# Fitting a nanobody to a Pseudomonas DUF1652 protein

The surface our nanobody covers consists of a strand, a helix and the short stretch linking them, with a mix of greasy, polar and charged side chains. It belongs to a DUF1652 domain-containing protein from Pseudomonas, of which this sequence may be a single domain.

Target: MFLSALELRNIVESSFLPKRCQCTLSPDLSMTVKVYSDNETDHLDLCVTGIDAHRLNGCREINHLIAELRTDLEHKTHSQLLSPKSKAH

Starting nanobody: DVQLVESGGGLVHPGGSLRLSCAASGRTSSISRMGWFRQAPGKDREFVAAIKLRFGATYYADSVQGRFTISRDNDKNSVYLQMNSLKPEDTAVYYCAAHLNPDADPFLGNADYWGRGTQVTVSS

Predicted complex (target, then binder):
Amino acid sequence: MFLSALELRNIVESSFLPKRCQCTLSPDLSMTVKVYSDNETDHLDLCVTGIDAHRLNGCREINHLIAELRTDLEHKTHSQLLSPKSKAH
Amino acid sequence: DVQLVESGGGLVHPGGSLRLSCAASGRTSSISRMGWFRQAPGKDREFVAAIKLRFGATYYADSVQGRFTISRDNDKNSVYLQMNSLKPEDTAVYYCAAHLNPDADPFLGNADYWGRGTQVTVSS
């Protein structure tokens, strides 16, 4: 399956609303995703580079990537080394 | 049944560079992610960088973003950490880590396998 670079970028960026997200795709199909903090600085909550967009050849692969990035964003924004739910019990 | 061996540590002046290597052996086909953590004396182990193998995604701690680069060899079970513009606060034992579970938190120090560590010292 084939999406344009613009379509792919729009899907990824919109997946993080209301957070600001920049998705860039280089000519060699290496993709970078930056998700910014909600505060007034340009602090990044997540910066992922080197994503091989050649591997994003269908809706399932794109959904897997988005789910992976959302999970990583959630982990990063907690800023704790231990999962409160798994350790508290 | 996975072994991780780090190399490339040493002593360097501030502003210098080092390249760390981590070779994985054993049952490496189940590894979903490899990365680097570091621990300075008297401090908690902290995340440095990771690469997820499914899409090649790379992640960096804020303190090393733009200075360190993680990469892997396409034909080898090895990852590398290129460390540029080194600072005294980068001084630590650097550990290679591997995770089997693709959904594991890449920023927590709960990897399934760890190397023995390699010392990096940045001093004038």

Every structure and outcome here is a computational prediction, and none comes from an assay. Residues are numbered sequentially along each chain, without an antibody numbering scheme. Each mutant is compared with the parent, the best design so far, and mutations always refer to the binder.

## 1. F55L/F107V

Does F55L/F107V favour binding or disfavour it? Prediction: it disfavours it.

Aromatic rings in CDR2 and CDR3 give way to smaller aliphatic groups. Neither the starting design nor this mutant can be placed reliably on the target, so we have no contacts to explain the difference.

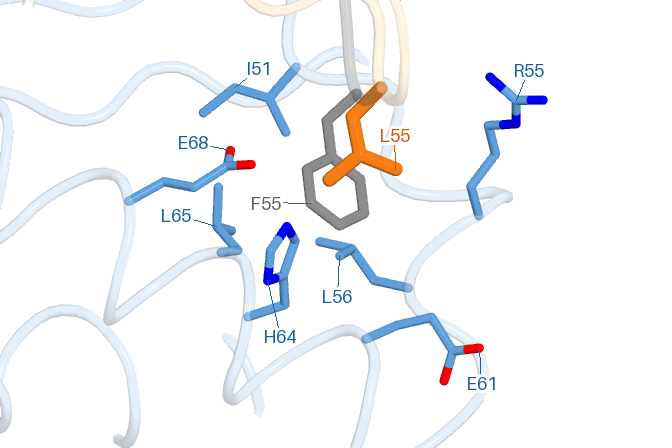
F55L near target residues including R55, L56, H64 and L65, with the old side chain gray, the new one orange and the target's residues blue. These views use one predicted model apiece and draw its polar contacts as dashes; the text follows the consensus of the predictions, so the two can differ.

## 2. F55H/Y59T

May I ask whether F55H/Y59T binds less or more avidly than the parent? Prediction: less avidly.

In CDR2, one ring becomes smaller and more polar, and another disappears. Losing hydrophobic surface could be the cost, but the binding geometry remains uncertain.

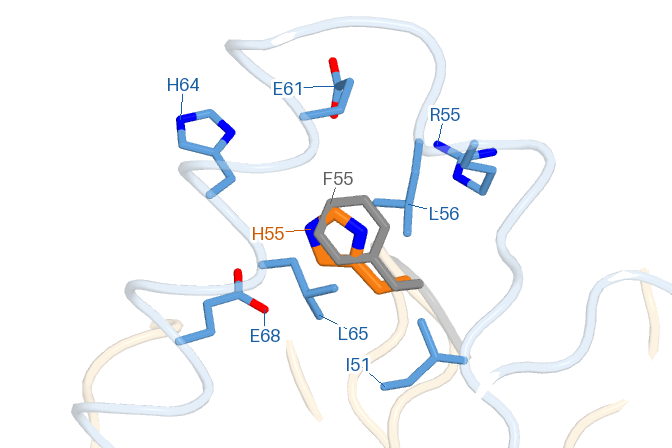
F55H near target residues including R55, L56, H64 and L65.

## 3. R54P/D105E

How does R54P/D105E look for binding? Prediction: poor; binding deteriorates.

Proline removes a positive charge and constrains the CDR2 backbone, while glutamate lengthens an acidic side chain in CDR3. With no dependable model of the complex, we cannot blame either one.

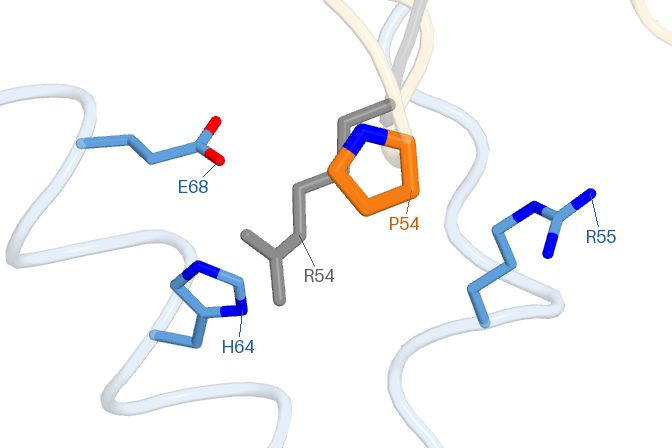
R54P with target R55, H64 and E68.

## 4. K52H/T58H

What happens to affinity when K52H/T58H is introduced? Prediction: affinity falls.

Imidazole rings replace a flexible lysine and a small threonine in CDR2. Where they would meet the target is unresolved.

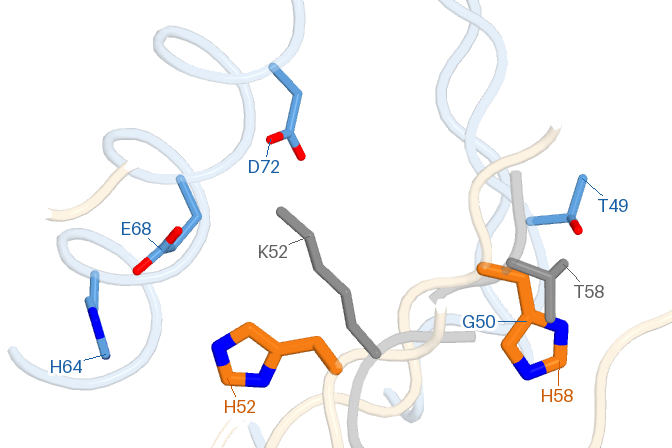
T58H and K52H with target T49, G50, H64, E68 and D72.

## 5. K52N/D105T

Does K52N/D105T weaken binding? Prediction: yes, it does.

CDR2 loses a positive charge and CDR3 a negative one, both to neutral polar residues. Again, no trustworthy arrangement emerges to tell us why.

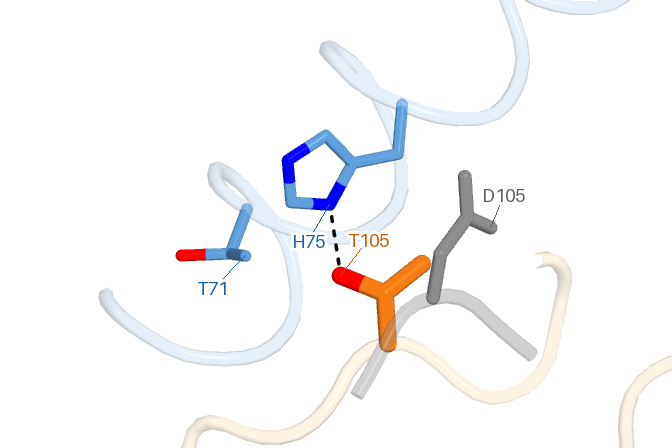
D105T with target T71 and H75.

## 6. Y59D/P106L

Does Y59D/P106L help binding or hinder it? Prediction: it hinders it.

A CDR2 aromatic becomes a short acid, and CDR3 loses a proline that may hold its shape. Either could matter, but the placement is too uncertain to say.

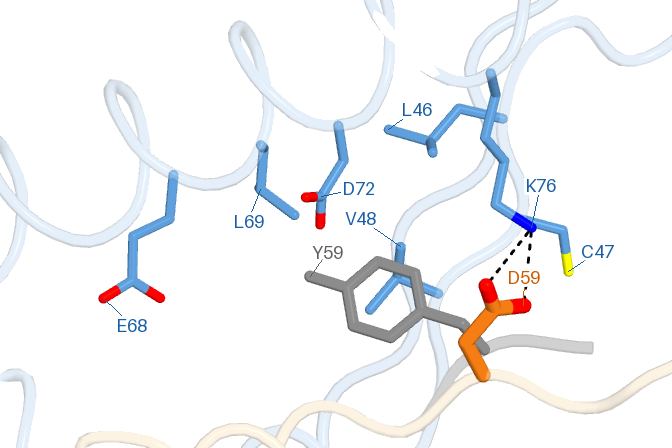
Y59D near target residues including L46, V48, E68 and D72.

## 7. R54S/T58Y

Would you expect R54S/T58Y to bind less or more avidly than the parent? Prediction: less avidly.

CDR2 sheds a long, charged side chain at one position and gains a bulky ring at another. We still have no firm contacts to interpret.

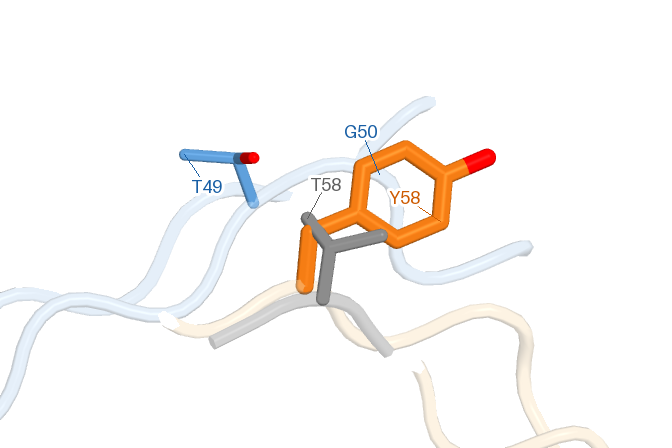
T58Y with target T49 and G50.

## 8. D105S/L108F

How does D105S/L108F look for binding? Prediction: unremarkable, with binding about unchanged.

Removing an acid and adding a ring in CDR3 leaves the complex poorly defined. The starting design is still the parent.

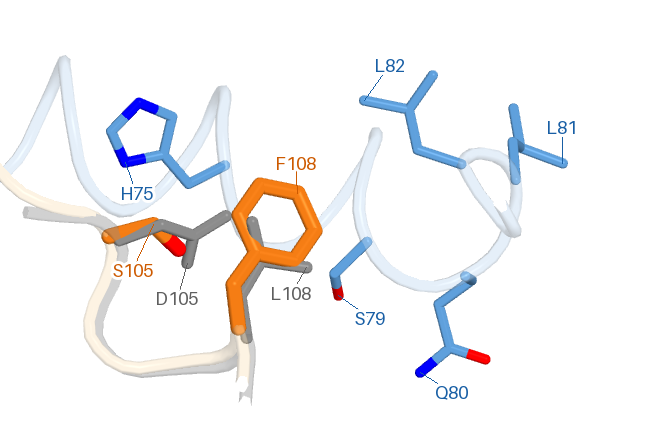
L108F and D105S with target H75, S79, Q80, L81 and L82.

## 9. K52T/D105N

What happens to affinity with K52T/D105N? Prediction: affinity rises.

A well-defined complex now appears. The binder's T52 in CDR2 rests against E68 of the target helix. N105 in CDR3 lies against target H75 and hydrogen-bonds to its backbone and to S79.

An amide can donate hydrogen bonds where aspartate cannot, which may suit this site. K52N/D105T removed the same charges and fared worse, so the particular side chains seem to matter. We cannot divide the credit, and both mutations enter the parent.

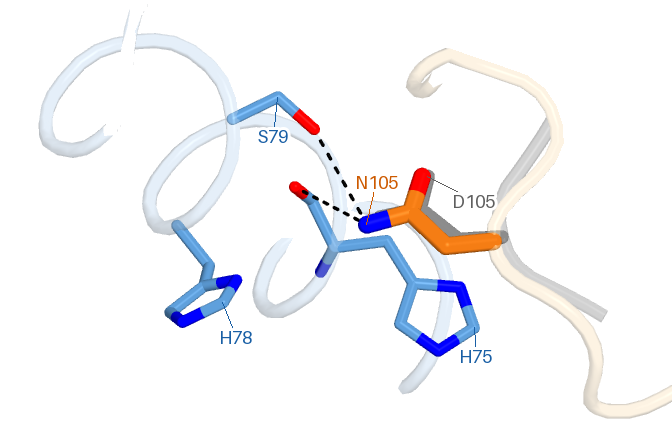
D105N with target H75, H78 and S79.

## 10. R33G

Does R33G weaken binding? Prediction: yes, severely.

In the parent, R33 of CDR1 forms a salt bridge with target D72. Glycine has no side chain to offer, and the complex loses its definition. That charge pair is probably an anchor, though glycine may also loosen the loop.

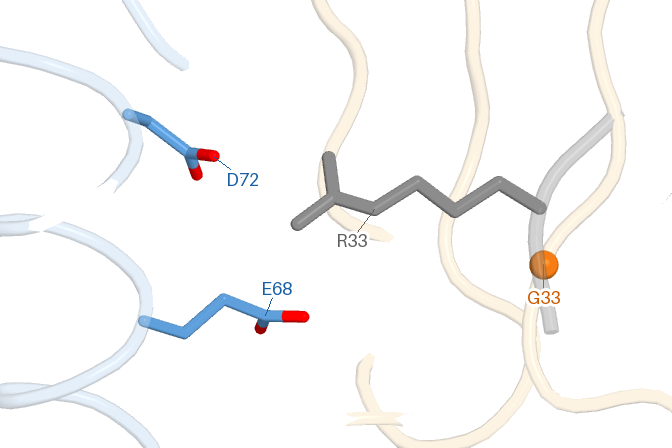
R33G with target E68 and D72.

## 11. R54K

Does R54K favour binding or disfavour it? Prediction: neither, it seems.

The CDR2 arginine leans on target H64 and hydrogen-bonds to it. Lysine loses the packing but keeps a hydrogen bond there, and its backbone bonds to target R55. Either long, basic residue apparently serves, and the parent keeps arginine.

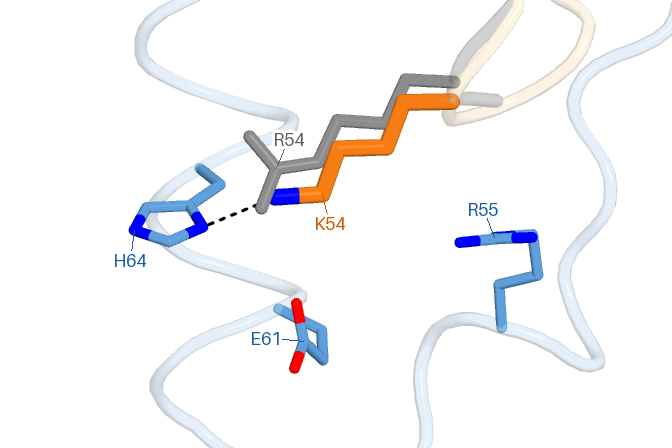
R54K with target R55, E61 and H64.

## 12. A104G

Does A104G bind less or more avidly than the parent? Prediction: about equally avidly.

This CDR3 alanine only grazes target H75, so its methyl group probably contributes little. Glycine makes a backbone hydrogen bond to H75 without an evident net gain, and alanine stays.

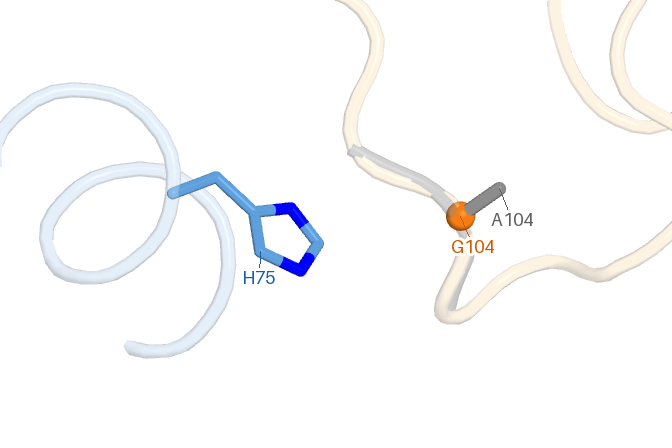
A104G with target H75.

## 13. F55V

How does F55V look for binding? Prediction: poor; binding deteriorates.

The binder's F55 nestles among target R55, L56, H64 and L65, while its backbone hydrogen-bonds to that of target D52. With valine, the binder no longer settles convincingly. The site probably needs a large hydrophobic ring, a reading consistent with the earlier pairs containing F55L and F55H.

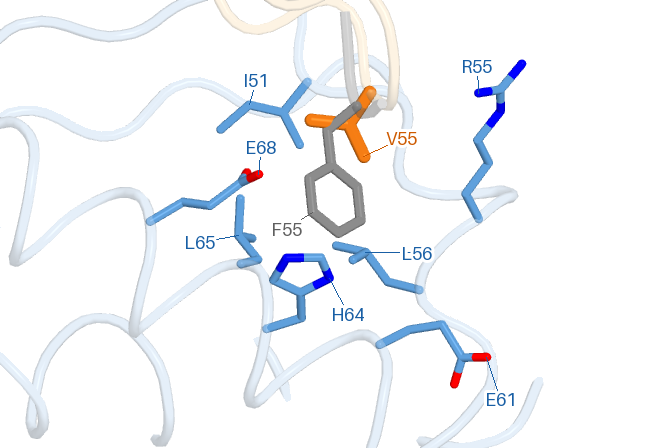
F55V near target residues including R55, L56, H64 and L65.

## 14. T58K

What does T58K do to affinity? Prediction: affinity rises sharply.

T58 in CDR2 pairs backbone to backbone with T49 of the target strand and makes further hydrogen bonds to that residue. Lysine keeps the backbone pairing, gives up the other bonds and lies along target T49 and G50.

A flexible chain may fit here better than the rings in the earlier T58H and T58Y pairs, but the contacts do not explain so large a gain. K58 joins the parent.

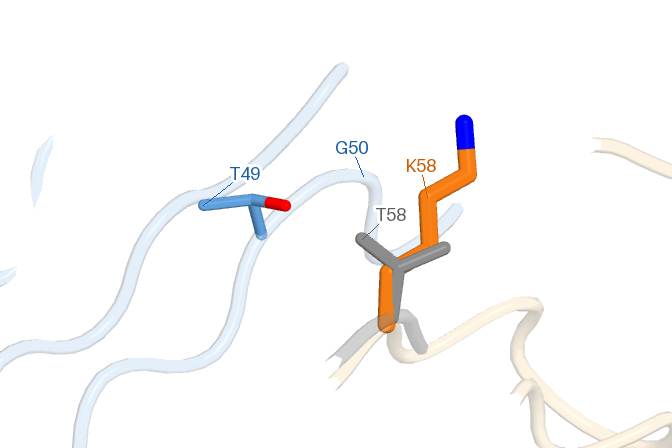
T58K with target T49 and G50.

## 15. R33L/A57G

Does R33L/A57G weaken binding? Prediction: yes, it does.

Leucine loses the salt bridge to target D72 and finds no lasting partner. In CDR2, alanine brushes target V48, T49 and I51, and glycine is just as peripheral, adding a light touch on G50. The binder's T52 gains a hydrogen bond to target E68, evidently too little to compensate. Given R33G, the missing salt bridge is the likelier cause.

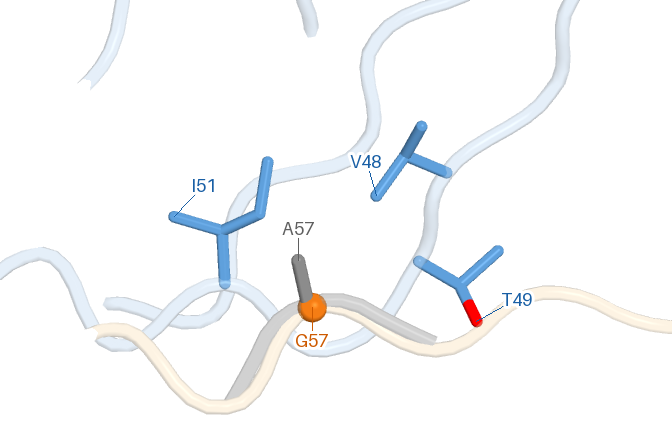
A57G with target V48, T49 and I51.

## 16. Y59L/D103L

Will Y59L/D103L bind less or more avidly than the parent? Prediction: more avidly.

Y59 in CDR2 contacts target L46, V48 and D72, hydrogen-bonding to the last; leucine retains only V48. In CDR3, D103 makes a backbone hydrogen bond to target H75, whereas L103 sits against target E68 and T71. Elsewhere, the binder's F55 gains contact with E68, and K58 stops resting on T49.

Replacing an acid near the acidic E68 may relieve repulsion while adding hydrophobic contact. Neither mutation is tested alone, however, and both are kept.

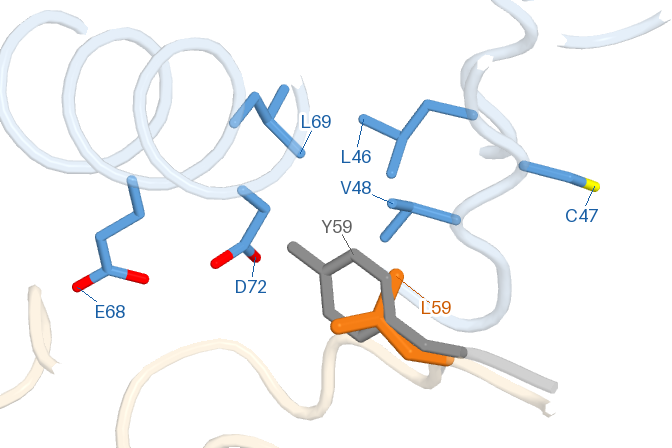
Y59L near target residues including L46, V48, E68 and D72.

## What this target wants

The best design carries K52T/T58K/Y59L/D103L/D105N. It is predicted to bind far better than the starting nanobody, with a confidently modelled interface.

Final nanobody: DVQLVESGGGLVHPGGSLRLSCAASGRTSSISRMGWFRQAPGKDREFVAAITLRFGAKLYADSVQGRFTISRDNDKNSVYLQMNSLKPEDTAVYYCAAHLNPLANPFLGNADYWGRGTQVTVSS

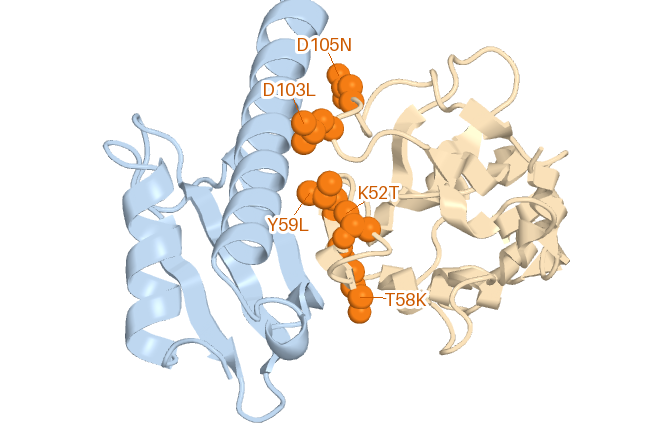
The whole final complex, with the target pale blue, the binder pale orange and the side chains that differ from the start as orange spheres.

The predictions favour arginine at binder position 33 to pair with target D72, and phenylalanine at 55 to fill the patch around target L56, H64 and L65. Position 54 accepts arginine or lysine beside target H64. Along the strand, they favour lysine at 58, its backbone paired with target T49.

Two further choices are supported only as pairs: threonine at 52 with asparagine at 105, and leucines at 59 and 103. These put binder L59 on target V48, L103 on E68 and T71, and N105 on H75. The binder's F107 also rests on target H75 and K76, and its framework D62 forms a salt bridge with K76. Framework R72 lies near the like-charged target R55, a possible liability that remains untested.

Above all, the predictions argue against removing the charge at binder position 33 or shrinking the ring at 55. Extra hydrogen bonds are no guarantee: A104G adds one to little effect, while T58K gives some up and is predicted to bind much better.